Side-chain replacements in a nanobody against a helix-turn-helix protein

The starting design is a nanobody (VHH) that rests its CDR2 and neighbouring framework against the helices of a helix-turn-helix domain-containing protein from the Terrabacteria group.

Target sequence: MKRPLPSRFLTPIDVADLLGVPVETVYQWRRKGTGPRGFRVGRHLRFDPEDVRAWVEALMEGAA

Starting nanobody: QWQLVESGGGLVQAGGSLRLSCTASGFIISNHITAWYRQTAGNEREWVAFILKWDFTSYAKSVKGRFTISRDNAKNTVYLQMNSLKPEDTAVYYCATVPADSDGDPSFHWGQGTPVTVSS

The predicted pose of the binder on its target:
């Protein structure tokens, strides 16, 4: 069974699940400025799925 | 101990197809980012494709539309279906699990590689 990529913005928990990391890792990336680009809606942190994709692509290309 | 083993490489005529497999032992492959890379002699490894949870995938421009990455969780295996192969696809293909970059210096887990030769 395939899950479609959500058309909505992702929470930090969504990003953690998608990438297979603890959610604390997502928050640490935010603190360090090293993870996917995110934005705030009030106090809530959100991620555009396409920004997450772009960040992973950059990570993969840099691992070479 | 974590291991990745690639298989399915070989010699194929241009226009042909191959399916590569990457089987994990010691961990659950679907919990991690899995990627395929390839390397020609004298060059750095080139990223080819990745797959995340939720079957979220991405491809390098040079292979998009011709290659498909997929996963079979019951077999703890990620595949690379390579269609419409060209001589420039000739390389050693590696799979890798790419760990999170949060604490310290995590090591990447690479397989041994499986050679693919595409003849004209």
């Amino acid at each position: 069974m395939k899950r479609p990529l959500p058309s909505r913005f992702l929470t930090p928990i969504d990003v953690a699940d998608l990438l297979g990391v603890p959610v604390e890792t997502v928050y640490q990336w935010r603190r360090k400025g090293t993870g996917p680009r995110g934005f705030r809606v009030g106090r809530h942190l959100r991620f555009d799925p396409e920004d997450v994709r772009a960040w992973v692509e950059a990570l993969m290309e840099g691992a070479a | 101990q974590w291991q990745l083993v690639e298989s399915g490489g070989g010699l194929v005529q241009a226009g042909g197809s191959l399916r590569l497999s990457c089987t994990a032992s010691g961990f659950i492959i679907s919990n991690h980012i899995t990627a395929w890379y390839r390397q020609t002699a004298g060059n750095e490894r080139e990223w080819v494709a990745f797959i995340l949870k939720w079957d979220f995938t991405s491809y390098a421009k040079s292979v998009k539309g011709r290659f498909t990455i997929s996963r079979d969780n019951a077999k703890n295996t990620v595949y690379l279906q390579m269609n419409s192969l060209k001589p420039e696809d000739t390389a050693v293909y590696y799979c890798a699990t790419v760990p999170a970059d949060s604490d310290g210096d995590p090591s990447f887990h690479w397989g041994q590689g499986t050679p693919v030769t595409v003849s004209s």

All structures and binding outcomes here are computer predictions, not measurements. Numbering runs sequentially along each chain and follows no antibody scheme.

The binder's Ile33, Tyr37, Trp47, Phe50 and Val98 gather around target Met60. In CDR2, Lys53 and Trp54 meet target Asp17 and Leu18, Phe56 lies against target Leu18 and Arg53, and Ser58 hydrogen-bonds to target Glu57. CDR3 touches target Val21 and Ala63. Each variant is built on the best design so far, the incumbent, and compared with it.

With methionine in place of the binder's Phe50, computed binding goes down. The phenyl ring lies against target Val56, Glu57 and Met60, whereas methionine keeps Val56 and Glu57 but loses Met60. A flexible chain probably covers this helical surface less well than a flat ring.

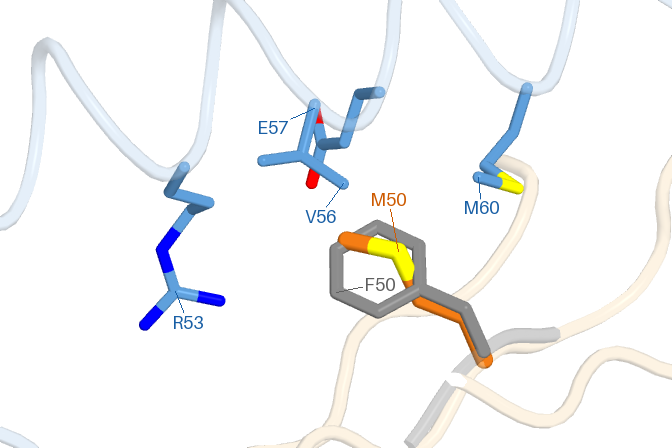
Methionine in place of Phe50 near target Val56, Glu57 and Met60, with the old side chain gray, the new one orange and target residues blue. Only one of the repeated predictions is pictured each time, with dashes for its possible hydrogen bonds; the discussion ignores those that don't recur across predictions.

Tryptophan in place of Phe50 ranks far worse. It keeps the phenylalanine's partners and adds target Arg53, but binder Phe56 loses its own contact with that arginine, and binder Ala100 leaves target Val21. The larger ring may unsettle the surrounding fit.

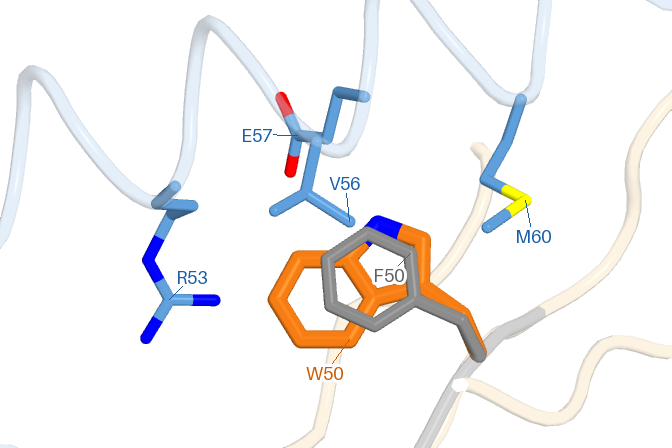
Tryptophan in place of Phe50, with target Arg53, Val56, Glu57 and Met60.

Valine in place of Trp54, together with asparagine in place of Ser102, leaves computed binding about the same. Tryptophan spreads over target Arg3, Pro6, Asp14, Asp17 and Leu18, while valine reaches only Leu18, and binder Lys53 loses its salt bridge to Asp17. Position 102 only grazes the target either way. The contacts do not explain why these losses cost so little.

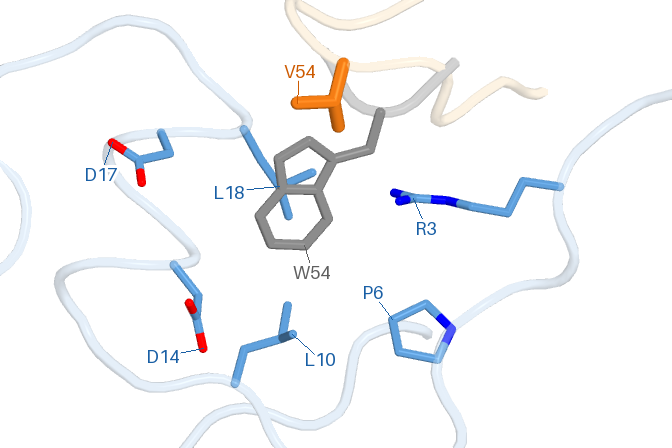
Valine in place of Trp54, with target Arg3, Pro6, Asp14, Asp17 and Leu18.

Tyrosine in place of Trp54, with threonine in place of Asp103, gives a better predicted binder and becomes the incumbent. Tyrosine covers less surface but preserves the hydrogen bond to target Asp17. Asp103 brushes target Gln28, whereas threonine has no lasting partner, and binder Phe108 gains target Met60. Either replacement could be responsible.

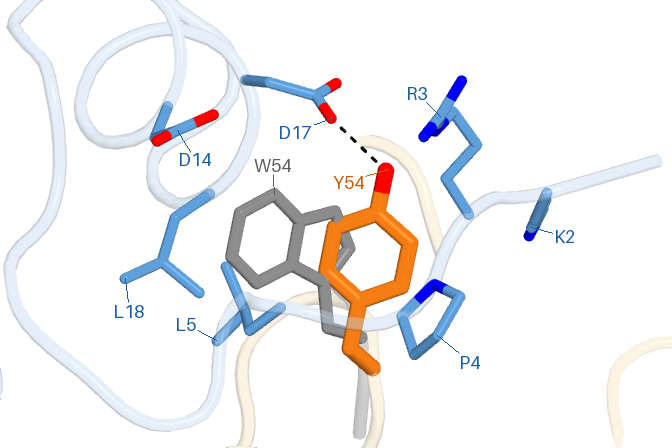
Tyrosine in place of Trp54, with target Arg3, Asp14, Asp17 and Leu18.

Tryptophan in place of Ser30 makes no real difference to the ranking and is not kept. Neither side chain at this CDR1 position settles against the target, so the added bulk seems to have nothing to engage.

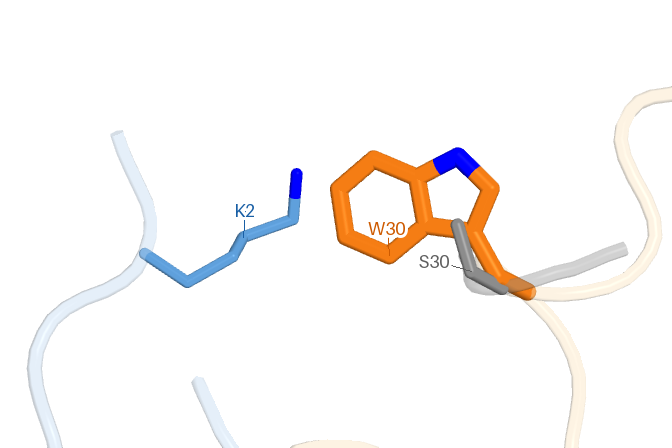
Tryptophan in place of Ser30, with target Lys2.

Glutamine in place of Tyr54 and tyrosine in place of Phe56 are together predicted to diminish binding. Position 54 trades its hydrogen bond to target Asp17 for one from its backbone to target Arg3. The ring at 56 leaves target Pro49 and Arg53 for the target's N-terminal stretch, Arg3 to Pro6. These new contacts apparently do not repay the old ones.

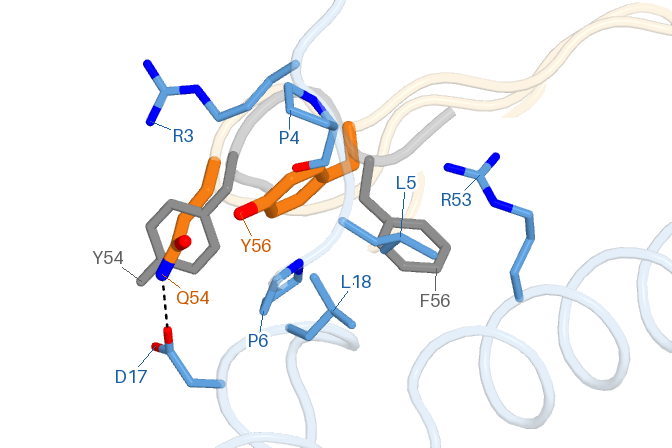
Tyrosine in place of Phe56 and glutamine in place of Tyr54, with target Arg3 to Pro6, Asp17, Leu18 and Arg53.

With alanine in place of the binder's Leu52, computed binding goes up, and this variant takes over as incumbent. Leucine rests on target Leu18, which alanine hardly reaches. The gains appear elsewhere: binder Ile33 meets target Leu19, binder Phe56 meets target Val52, and binder Val98 meets target Met60. A smaller side chain here plausibly lets its hydrophobic neighbours sit closer.

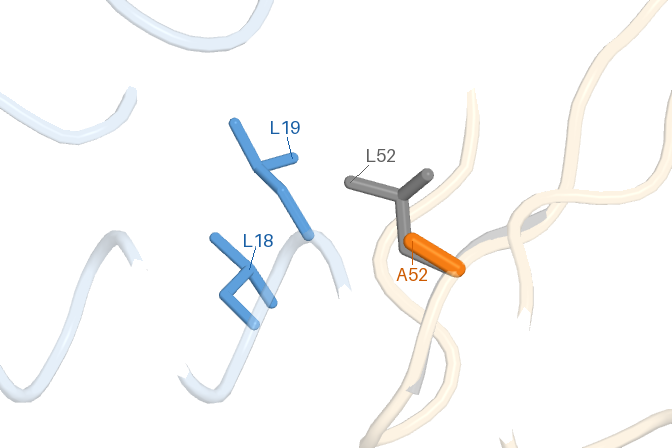
Alanine in place of Leu52, with target Leu18 and Leu19.

Methionine in place of Phe50, combined with phenylalanine in place of Val98, is strongly disfavored by the calculation. This time methionine holds target Val56 and Met60 but lets go of Glu57, while position 98 shifts from target Met60 to Leu59. Methionine again covers less than the ring, though its share of the loss is uncertain.

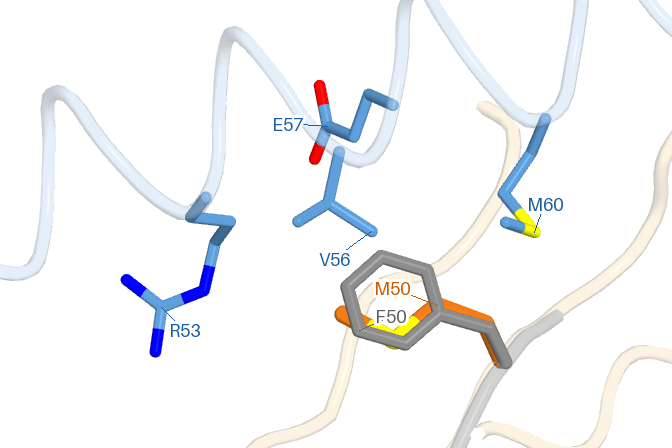
Methionine in place of Phe50, with target Arg53, Val56, Glu57 and Met60.

Threonine in place of Ser58 makes a far poorer predicted binder. Both residues touch target Arg53 and Glu57, but only serine hydrogen-bonds to the glutamate. Binder Phe50, Phe56 and Val98 also lose target Glu57, Pro49 and Met60, respectively. Threonine still has a hydroxyl, so its extra methyl group probably misorients that group in a tight space.

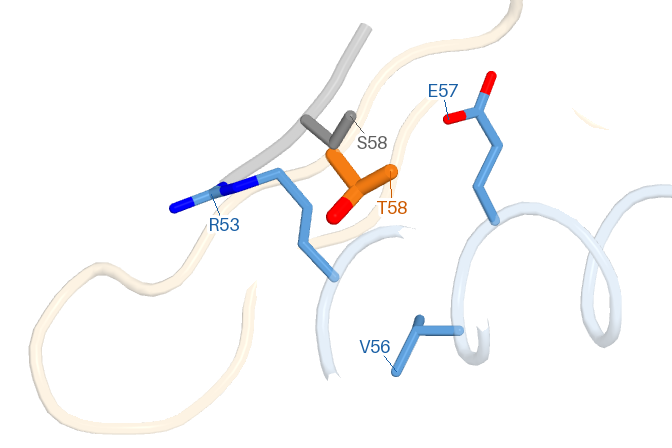
Threonine in place of Ser58, with target Arg53, Val56 and Glu57.

Glutamine in place of Ala35 and histidine in place of Tyr54 send computed binding sharply down. Histidine retains the hydrogen bond to target Asp17. Glutamine presses on target Met60, which alanine only skims, and binder Phe50 loses that methionine. Crowding around Met60 is a reasonable suspect, although neither replacement is tested alone.

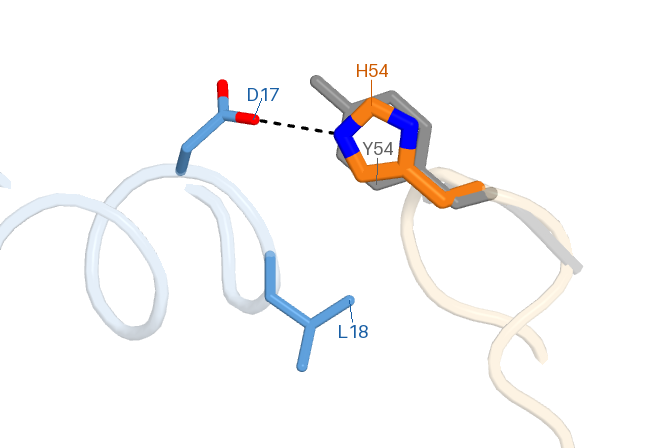
Histidine in place of Tyr54, with target Asp17 and Leu18.

Asparagine in place of the binder's Thr57, with glutamate in place of Asp101, ranks about level with the incumbent, which stays. Position 57 bonds to target Arg53 through its backbone, something either residue can supply. Asp101 is only marginally in touch with target Thr25, and glutamate finds no steady partner.

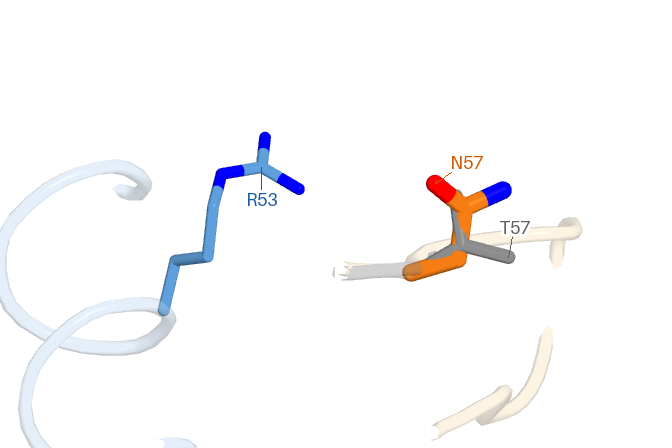
Asparagine in place of Thr57, with target Arg53.

Arginine in place of Phe50 plus glutamate in place of Ser58 ranks far worse. The complex cannot be modelled reliably, so there are no new contacts to read. On chemical grounds, arginine would bring charge to target Val56 and Met60, and glutamate would face the like charge of target Glu57.

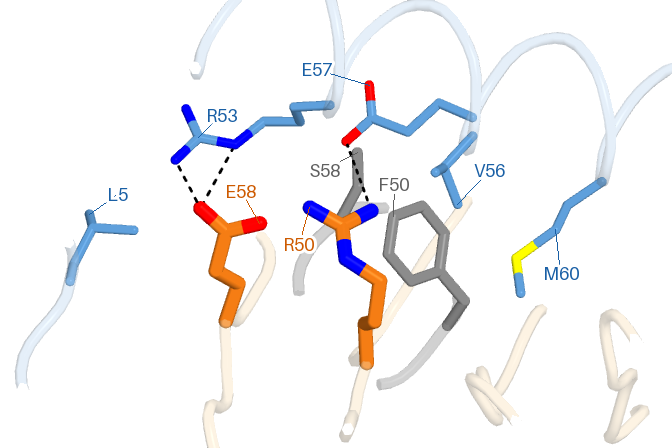
Arginine in place of Phe50 and glutamate in place of Ser58, with target Arg53, Val56, Glu57 and Met60.

Threonine in place of the binder's Phe56 is predicted to diminish binding greatly. The ring sits among target Leu18, Pro49, Val52 and Arg53, whereas threonine only brushes Leu18 and Arg53. It seems too short and polar to fill this largely hydrophobic site, and contacts gained elsewhere do not compensate.

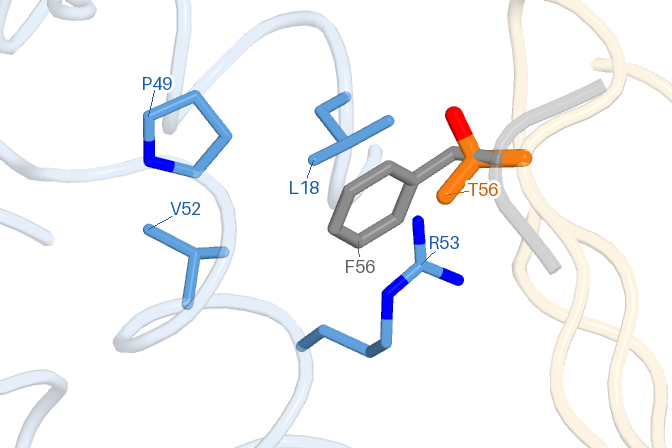
Threonine in place of Phe56, with target Leu18, Pro49, Val52 and Arg53.

Tyrosine in place of Phe56 and histidine in place of Ser58 yield a much poorer predicted binder. No trustworthy placement on the target emerges. Both replacements enlarge side chains that sit against target Arg53, so crowding is possible, but their effects cannot be separated.

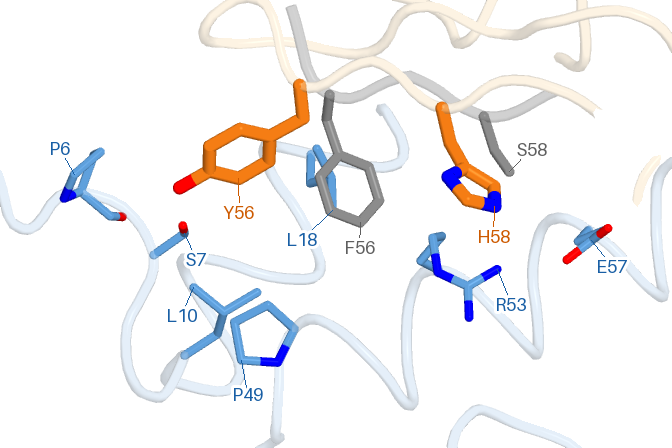
Tyrosine in place of Phe56 and histidine in place of Ser58, with target Leu18, Pro49, Arg53 and Glu57.

With valine in place of Tyr54 and leucine in place of Phe108, computed binding falls steeply. Valine touches target Leu18 but its side chain cannot hydrogen-bond to target Asp17, and binder Lys53 loses its salt bridge there too. Leucine keeps the contact with target Ala63. Since an earlier variant with Val54 sheds the same bonds at little cost, the change at 108 may contribute.

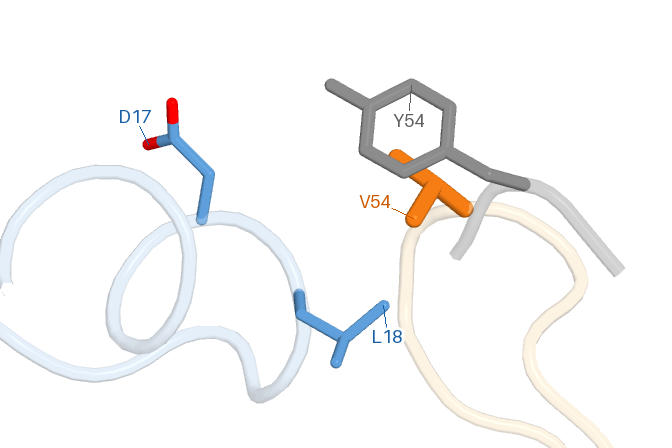
Valine in place of Tyr54, with target Asp17 and Leu18.

Aspartate in place of Tyr54, paired with histidine in place of Phe56, is heavily disfavored by the calculation. The modelled arrangement is too uncertain to give contacts. Aspartate would presumably repel target Asp17, and histidine would be a polar substitute for the ring beside target Leu18 and Val52.

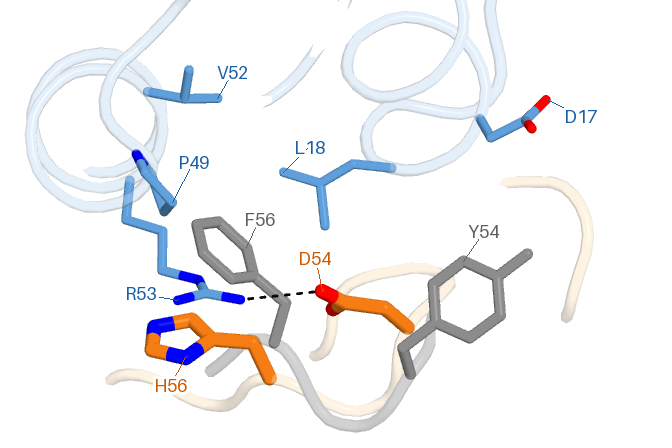
Histidine in place of Phe56 and aspartate in place of Tyr54, with target Asp17, Leu18, Pro49, Val52 and Arg53.

Arginine in place of Ser102 leaves predicted binding essentially unchanged, and the incumbent stands. Serine skims target Thr25 and Gln28, and arginine skims only Thr25. The position appears too peripheral for size or charge to matter much.

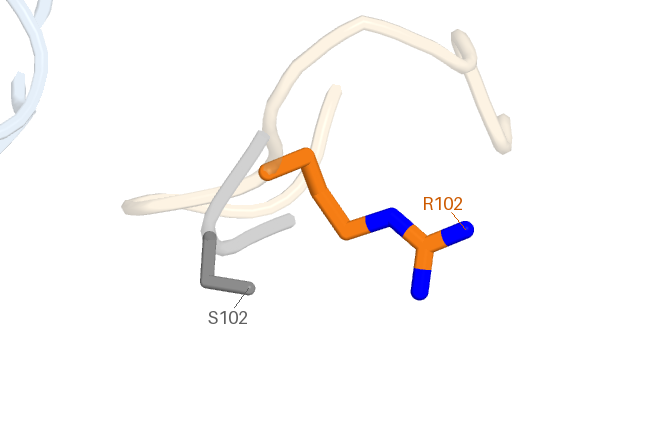
Arginine in place of Ser102, with no target residue near enough to be shown.

Serine in place of Pro99 and phenylalanine in place of Ala100 are predicted to boost binding, and both are carried forward. Alanine scarcely reaches target Val21, whereas phenylalanine nestles among target Val21, Trp29, Trp55 and Leu59. The backbone of binder Thr103 also gains a hydrogen bond to target Lys32. Filling that hydrophobic patch is the likeliest explanation, but removing proline may help the loop adjust, even though position 99 has no stable target contact before or after.

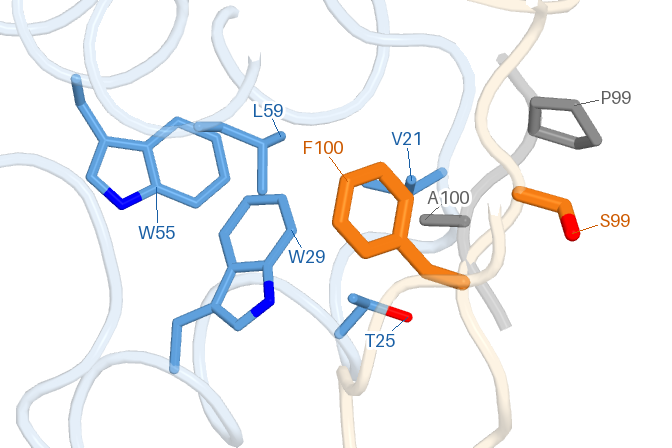
Phenylalanine in place of Ala100 and serine in place of Pro99, with target Val21, Trp29, Trp55 and Leu59.

Tyrosine in place of Phe56, with phenylalanine in place of Val98, ranks far worse. Tyrosine hydrogen-bonds to the backbone of target Pro49 and Arg53 but gives up packing against Pro49 and Val52. Phe98 lies on target Leu59 and Met60, where valine only grazes Met60. Meanwhile binder Pro106 loses target Leu59, binder Asp105 its salt bridge to target Lys32, and binder Lys53 its backbone bond to target Leu18. The added bulk seems to disturb both loops.

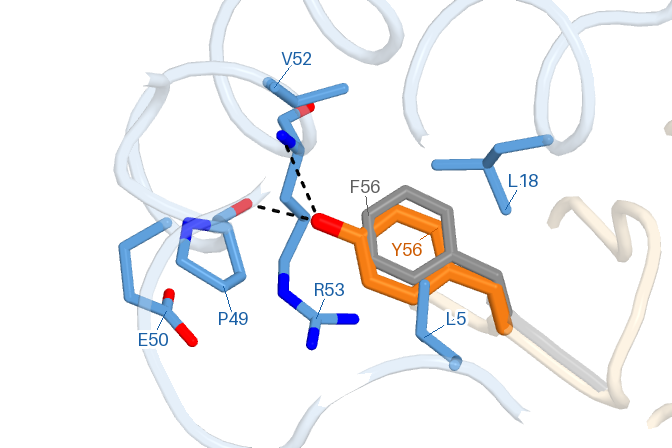
Tyrosine in place of Phe56, with target Leu5, Leu18, Pro49, Val52 and Arg53.

The best design overall carries Ala52, Tyr54, Ser99, Phe100 and Thr103. It ranks far better than the start, and its interface is predicted with confidence.

Its sequence: QWQLVESGGGLVQAGGSLRLSCTASGFIISNHITAWYRQTAGNEREWVAFIAKYDFTSYAKSVKGRFTISRDNAKNTVYLQMNSLKPEDTAVYYCATVSFDSTGDPSFHWGQGTPVTVSS

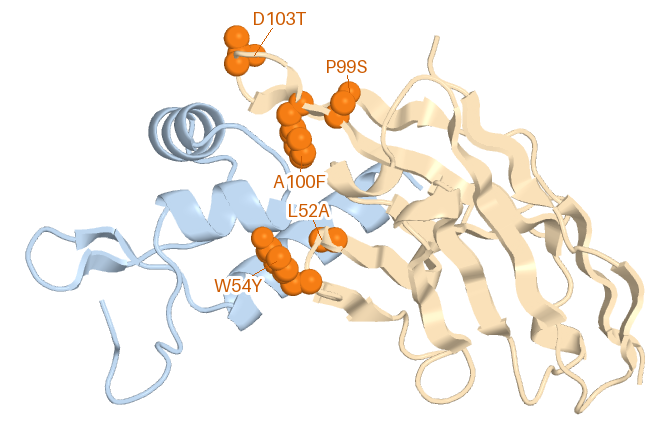
The whole final complex, with the target pale blue, the binder pale orange and the side chains that differ from the start as orange spheres.

Against this target, the predictions favor a hydrophobic core around target Met60, built from binder Ile33, Tyr37, Trp47, Phe50 and Phe108. They prefer phenylalanine at binder position 50 to methionine or tryptophan, and phenylalanine at 56 for the site formed by target Leu18, Pro49, Val52 and Arg53. They also favor a small residue at binder position 52, and Phe100, accompanied by Ser99, against target Val21, Trp29, Trp55 and Leu59.

Around that core, the calculation favors well-placed polar groups on the binder: a compact serine at 58 for target Glu57, and Lys53 with Tyr54 for target Asp17. The best model also pairs binder Asp105 with target Lys32. Binder positions 30, 57, 101 and 102 are indifferent to the replacements tried. The predictions argue against enlarging Ser58 or making position 56 more polar and, on the evidence of paired replacements only, against charge at 50, an acid at 54, or extra bulk at 35 and 98.